Scientist: The target is an ANTAR domain-containing protein: MRLRDEIVGALNLFRATPGPFDPAATPLAQALADVATISLLQQRSMHRSTVLNEQLQTALNSRVLIEQAKGKLAERRGIDMEQAFTTLRGYARAHNRRLSDLARAFIDDSEPLPGLRS

The starting nanobody, numbered sequentially along its chain, is: QVQLVESGGGLVQAGGSLRLSCAASGSIFSIIATGWYRQAPGKQRELVAAINDNGDPDYGDFVKGRFTISRGNAKNTVYLQMNSLSVEDTAVYYCAATIRDRSGRSYDYWGQGTQVTVSS

The predicted pose of the binder on its target:
């Protein structure tokens, strides 16, 4: 019995195999199931890698925003970077804000911030 | 020199709606963001909504889709549509703007506030 050379649409071709048991169809069905399984595992792996990459980029971007906010505040108030960080952290805690969200708002001027731009 | 004037506050029954307006006037170089803060007695002033120069809104967590900030055709006016109000929304609502001067330094300006009272 001949196996078909094309894998695309192979499950549909397997459905066309005559008889409830066909020795040539069984190896083809197993090969197609293996390819499908590998493809699903690769898709899951790509999804997990995409999620991890997004998490790493978010953490890096948050660090950059916080350093920029420290520099902006230090320049504005004439204080050193350690004092600027302490001020930003204290402000974020007092206002129940994530430090990274505060830094973004301060750098982007995307919202008024009570008492911070005084 | 810069003045923010709120309007539209008042008394409303729970479940009702109000629309707040804020108009900015004066010597204004560049408005970068405008927003609404509220302060209930004994509480810190908290963000209700802000809208940046690009029109991107941001909301306080308690808003939960009930409020909508929008900007008028002129950048000097913003609106806050408040729906499904509850007694917990009773507060003084302040308009605020972040304005950049010609040197690139940003400052926050605040209105006098408008009272919103939600009765049960």
């Amino acid at each position: 019995m001949r196996l078909r050379d094309e894998i695309v649409g192979a499950l549909n071709l397997f459905r066309a195999t005559p008889g409830p048991f066909d020795p040539a169809a069984t190896p083809l069905a197993q090969a197609l199931a293996d390819v499908a399984t590998i493809s699903l595992l690769q898709q899951r792996s790509m999804h997990r890698s995409t999620v991890l990459n997004e998490q790493l980029q978010t953490a890096l971007n948050s660090r950059v925003l916080i350093e920029q906010a420290k520099g902006k505040l230090a320049e504005r108030r004439g204080i050193d970077m350690e004092q600027a960080f302490t001020t930003l952290r204290g402000y974020a805690r007092a206002h129940n804000r994530r430090l990274s969200d505060l830094a973004r708002a301060f750098i982007d001027d995307s919202e008024p911030l009570p008492g911070l731009r005084s | 020199q810069v003045q923010l004037v709120e309007s539209g506050g008042g008394l409303v029954q729970a479940g009702g709606s109000l629309r707040l307006s804020c108009a900015a006037s004066g010597s204004i170089f560049s408005i970068i963001a405008t927003g609404w803060y509220r302060q209930a007695p004994g509480k810190q002033r908290e963000l209700v909504a802000a809208i940046n120069d690009n029109g991107d809104p941001d909301y306080g967590d308690f808003v939960k889709g009930r409020f909508t900030i929008s900007r008028g055709n002129a950048k000097n006016t913003v609106y806050l549509q408040m729906n499904s109000l509850s007694v917990e929304d009773t507060a003084v609502y302040y308009c605020a703007a972040t304005i950049r001067d010609r040197s690139g330094r940003s400052y926050d300006y605040w209105g006098q506030g408008t009272q919103v009272t939600v009765s049960s």

Where do they meet?

Colleague: Mainly along the target's loop from D109 to R117, and at its helical residue R76. The nanobody uses all three CDR loops and some framework residues. Every structure and binding effect here is predicted, and none is measured.

Scientist: What does D108→N do in the nanobody's CDR3?

Colleague: It brings a large predicted loss. The aspartate forms a salt bridge with target R117, hydrogen-bonds to the backbone of target L113 and rests against target P112. Asparagine has a similar shape but yields no reliable pose, which suggests the charge matters.

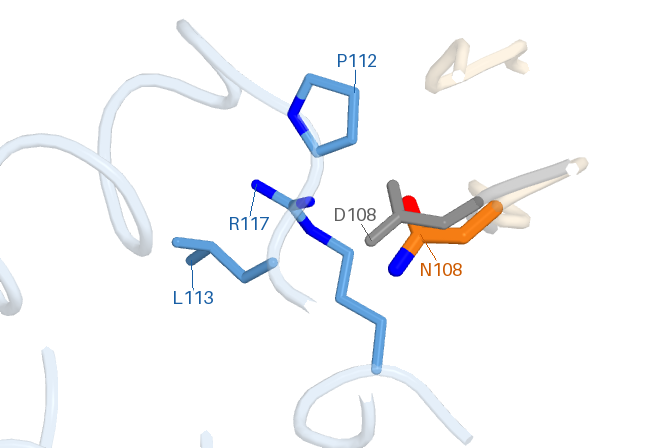
D108→N is overlaid on the earlier pose near target P112, L113 and R117, with the old side chain gray, the new one orange and target residues blue. Throughout, dashed lines are the polar contacts of just the one model drawn; the discussion ignores those that don't recur across predictions.

Scientist: And D108→Y?

Colleague: That variant scores far below the start. Tyrosine could in principle stack on the target's prolines, but it cannot replace the salt bridge to target R117, and its placement is uncertain.

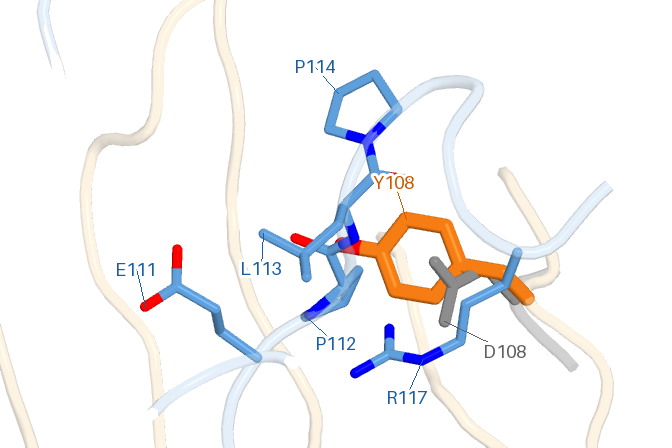
D108→Y is shown on the earlier pose with target E111, P112, L113, P114 and R117.

Scientist: What about A96→W + R105→E, both in CDR3?

Colleague: The pair is predicted to destabilize the complex greatly. Binder A96 sits against target P112, where tryptophan may not fit. Glutamate would remove the like-charge pairing of binder R105 with target R76, but no dependable structure emerges, and the two effects cannot be separated.

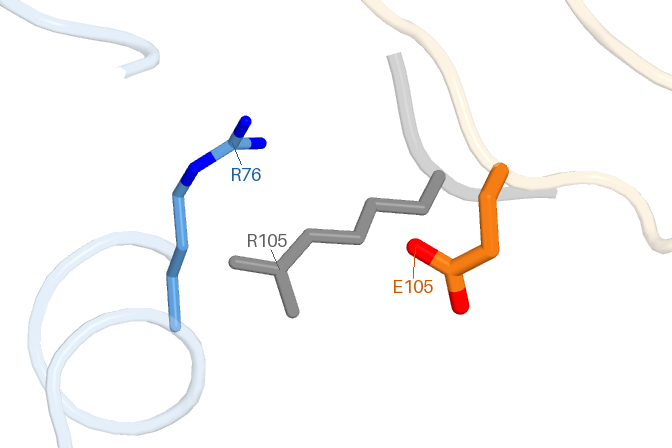
R105→E is placed on the earlier pose beside target R76.

Scientist: How does S106→I fare in the same loop?

Colleague: The modelled interaction gets weaker. Serine hydrogen-bonds to target D109 and, through its backbone, to target R76. Isoleucine has no hydroxyl to offer these charged neighbours, a plausible cause, though the new pose is uncertain.

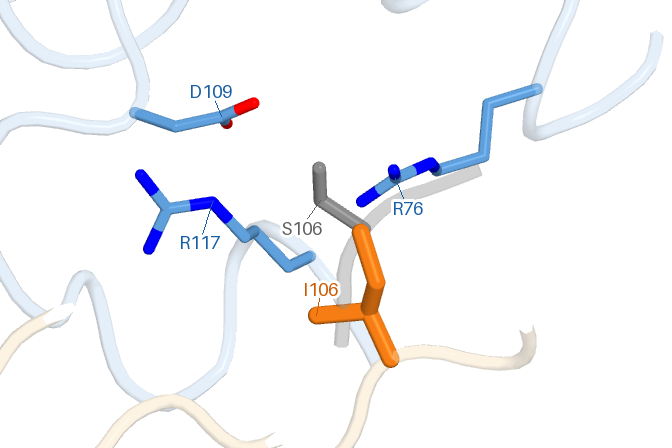
S106→I appears with target R76, D109 and R117.

Scientist: Over in CDR1, what comes of I32→W?

Colleague: It is predicted to impair binding severely. Isoleucine lies against target D109, and the much larger indole may crowd that spot. Its own contacts are unresolved.

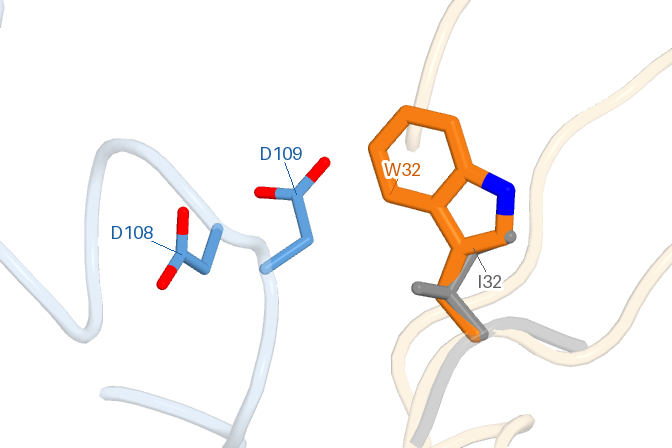
I32→W is overlaid on the earlier pose near target D108 and D109.

Scientist: And R105→S alone, in CDR3?

Colleague: It scores below the start. Although the arginine shares a positive charge with target R76, it also packs against that residue. Losing the packing may outweigh any relief of repulsion, but there is no trustworthy pose to confirm this.

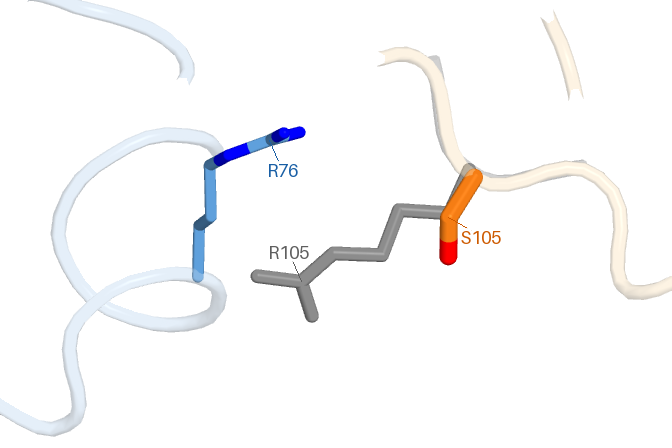
R105→S is shown beside target R76.

Scientist: What happens with D108→L?

Colleague: The predicted loss is large, and the binding geometry is unclear. Leucine can make neither of aspartate's polar contacts. With amide, aromatic and aliphatic replacements all faring badly, the carboxylate facing target R117 looks important.

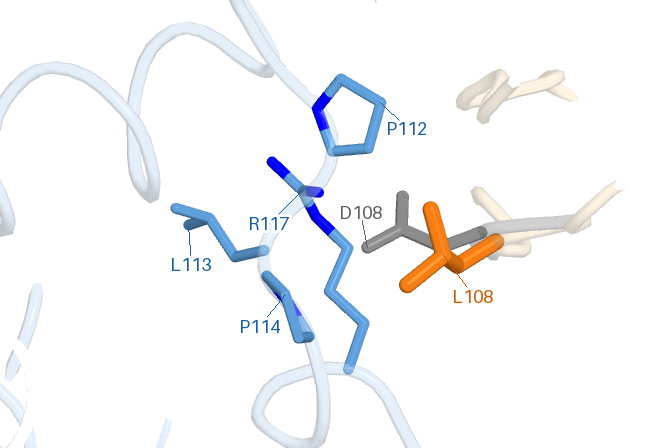
D108→L sits on the earlier pose among target P112, L113, P114 and R117.

Scientist: How about I32→L + Y107→D, spanning CDR1 and CDR3?

Colleague: This is a predicted gain, and the variant replaces the start as the working design. Leucine keeps the contact with target D109. Where tyrosine only grazes target R76, aspartate forms a salt bridge, a likely contributor, though neither substitution is tested alone.

Other contacts shift too. Binder Q44 gains a hydrogen bond to the backbone of target R93, while binder A33 and D108 gain packing against target E111 and L113, respectively. Binder S106 loses its hydrogen bond to target D109, and binder R105 and W110 ease away from target R76 and P112.

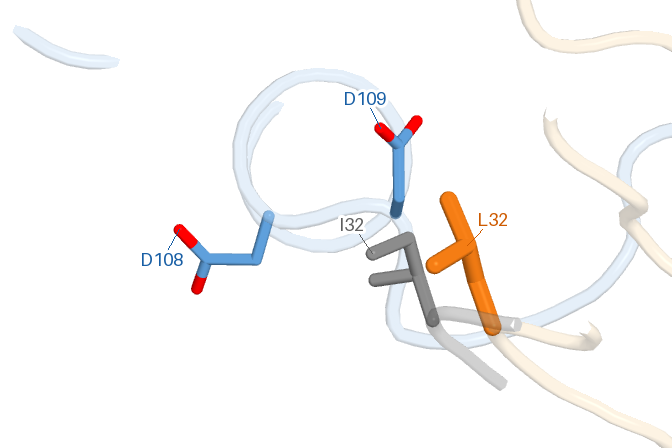
I32→L appears with target D108 and D109.

Scientist: From there, what does T98→I + S106→E do in CDR3?

Colleague: The modelled interaction gets much weaker, with no settled pose. In the working design, binder T98 only brushes the target loop, and the backbone of binder S106 bonds to target R76. Glutamate may repel target D109, or isoleucine may crowd the loop.

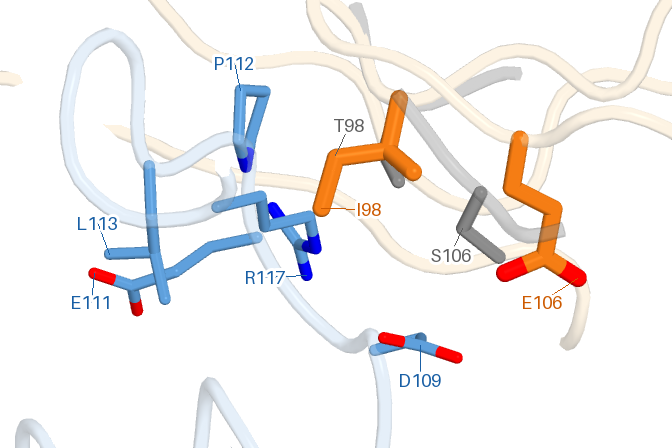
T98→I + S106→E is overlaid on the earlier pose with target D109, E111, P112, L113 and R117.

Scientist: And A33→V in CDR1?

Colleague: It scores far below the working design. Alanine nestles against target S110, E111 and P112. The variant cannot be placed reliably, perhaps because even valine's branch needs too much room.

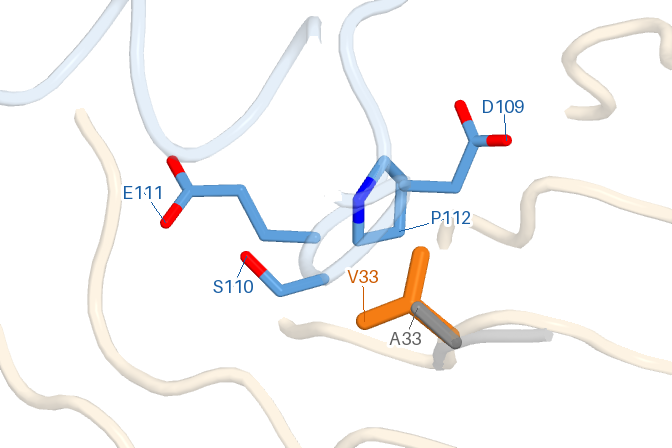
A33→V is drawn on the earlier pose against target D109 through P112.

Scientist: What about N52→S in CDR2?

Colleague: Predicted binding is essentially unchanged, so the working design keeps asparagine. Both side chains rest against target S110, suggesting some tolerance here. Binder D108 loses its packing against target P112 at no evident cost.

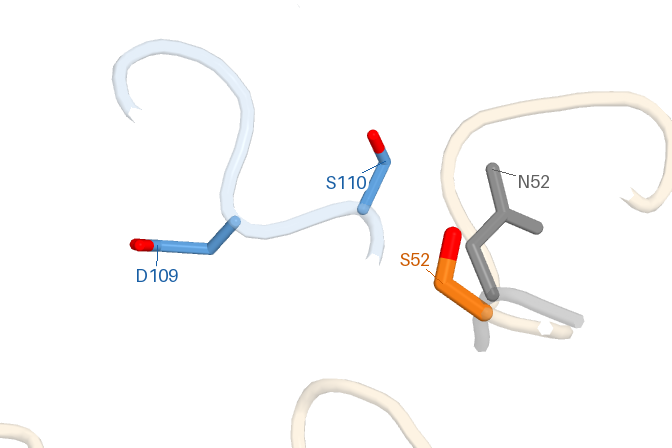
N52→S is shown near target D109 and S110.

Scientist: What follows from A33→D + D58→N, in CDR1 and CDR2?

Colleague: Together they are predicted to impair binding badly. Asparagine removes a negative charge near target E111, but aspartate introduces one in alanine's snug site beside that same residue. That could be the cause, although the pose is undetermined and neither change is isolated.

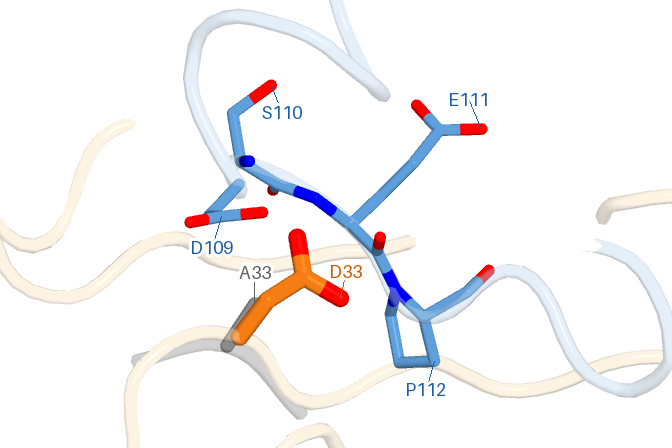
A33→D is laid onto the earlier pose beside target D109 through P112.

Scientist: And G35→L in CDR1, combined as G35→L + D107→T?

Colleague: A large predicted loss results. Binder G35 lies just within reach of target P112, possibly with no space for leucine, while threonine gives up the salt bridge to target R76. Either could explain why no clear arrangement emerges.

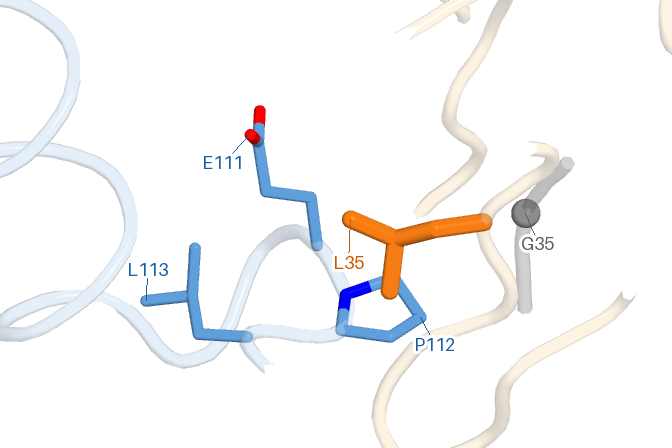
G35→L is shown on the earlier pose with target E111, P112 and L113.

Scientist: How does G35→T + R100→S compare?

Colleague: It scores far below the working design, and its contacts are uncertain. Binder R100, in CDR3, pairs with target D109 in the starting design but has no consistent partner now. Added bulk near target P112 is therefore a suspect, though arginine could matter indirectly.

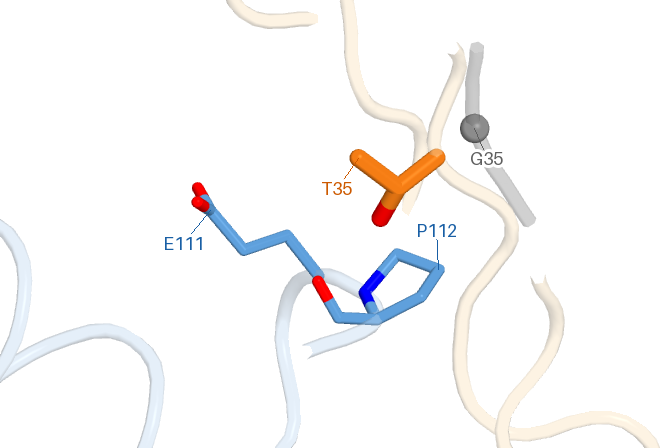
G35→T is overlaid on the earlier pose near target E111 and P112.

Scientist: What about R100→S + D108→N?

Colleague: This variant is predicted to destabilize the complex sharply, leaving no credible pose. Binder D108 touches target P112, L113 and P114 and pairs with target R117. Neutralizing it is costly on its own in the starting design, so that may suffice here.

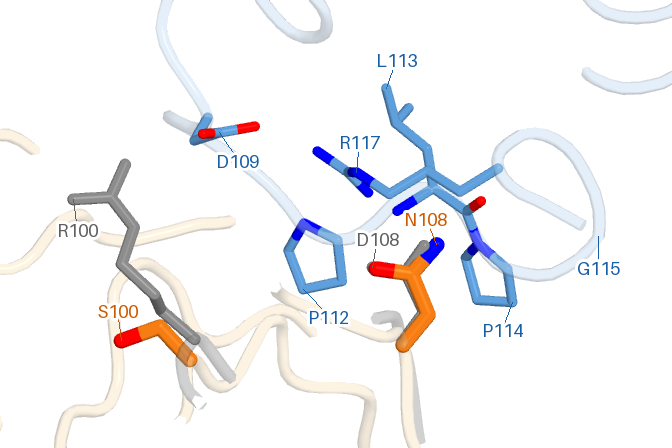
R100→S + D108→N is placed on the earlier pose with target D109, P112 through G115, and R117.

Scientist: And D58→S in CDR2?

Colleague: The modelled interaction gets stronger, and this becomes the working design. Aspartate holds a negative charge close to target E111, whereas neutral serine makes only glancing contact. With no new bond appearing, relief of repulsion is the likely explanation.

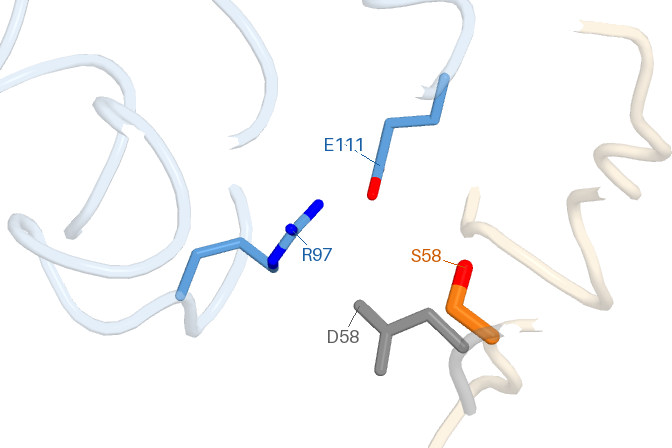
D58→S appears with target R97 and E111.

Scientist: What does A33→H do?

Colleague: It gives a large predicted loss. Alanine fits against target S110 and E111, while the histidine variant has no well-defined pose. Like valine and aspartate, histidine is bigger than alanine, so limited space could explain all three results.

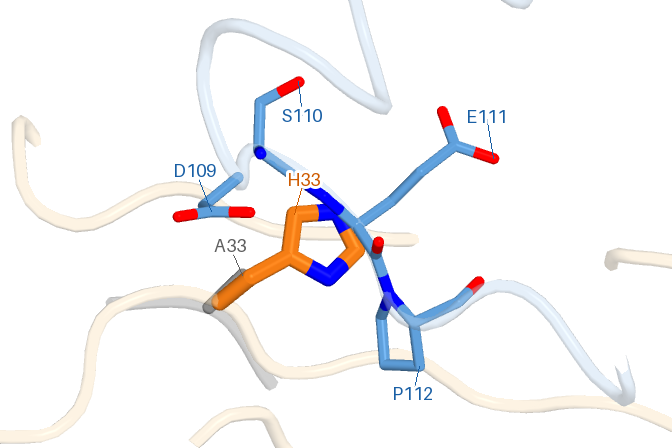
A33→H is drawn on the earlier pose beside target D109 through P112.

Scientist: And S106→R in CDR3?

Colleague: It is predicted to improve binding and is carried forward. Serine, in this working design, again hydrogen-bonds to target D109. Arginine makes a salt bridge there instead, packs against target D109 and R117, and keeps the backbone bond to target R76.

That apparently outweighs its proximity to the positive target residues K72 and R117, and the latter's loss of a hydrogen bond from binder T98 and packing from binder D108. A preference for partnering target D109 also fits the isoleucine and glutamate variants.

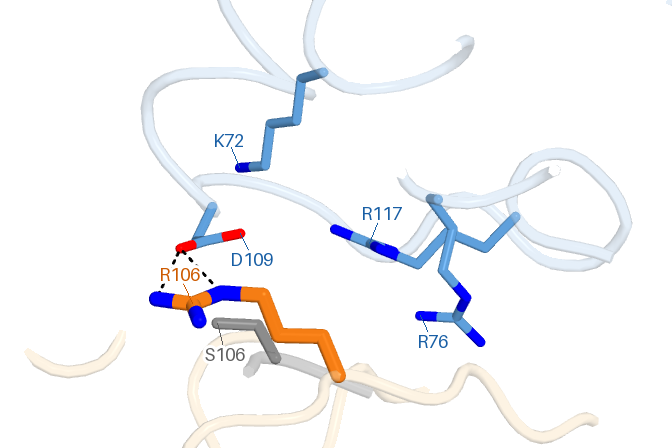
S106→R is shown among target K72, R76, D109 and R117.

Scientist: Which design comes out best overall?

Colleague: The one carrying I32→L + D58→S + S106→R + Y107→D. It scores far above the start, with moderate confidence in its predicted interface. Its sequence is: QVQLVESGGGLVQAGGSLRLSCAASGSIFSILATGWYRQAPGKQRELVAAINDNGDPSYGDFVKGRFTISRGNAKNTVYLQMNSLSVEDTAVYYCAATIRDRSGRRDDYWGQGTQVTVSS

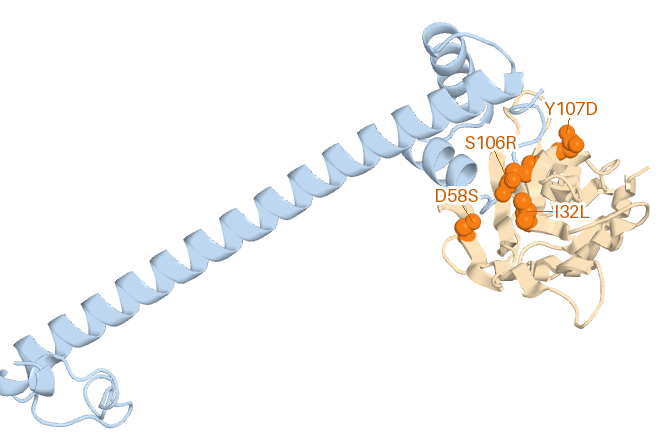
The whole final complex shows the target in pale blue and the binder in pale orange, with side chains that differ from the start as orange spheres.

Scientist: So what does this target want from a binder?

Colleague: The predictions favor matched charges in CDR3: aspartate at binder position 108 for target R117, aspartate at 107 for target R76, and arginine at 106 for target D109. Alongside these, binder Y37, A96 and W110 cover the target's prolines P112 and P114.

They also favor alanine at binder position 33, a medium aliphatic residue at 32, and a small neutral one at 58, near target E111. Keeping binder G35 and A96 small looks prudent, though that evidence comes only from paired substitutions. They argue against adding bulk at these close contacts, placing acids beside target D109 or E111, and neutralizing binder D108. Like charges need judging individually, since serine is a predicted gain in place of binder D58 but a predicted loss in place of binder R105.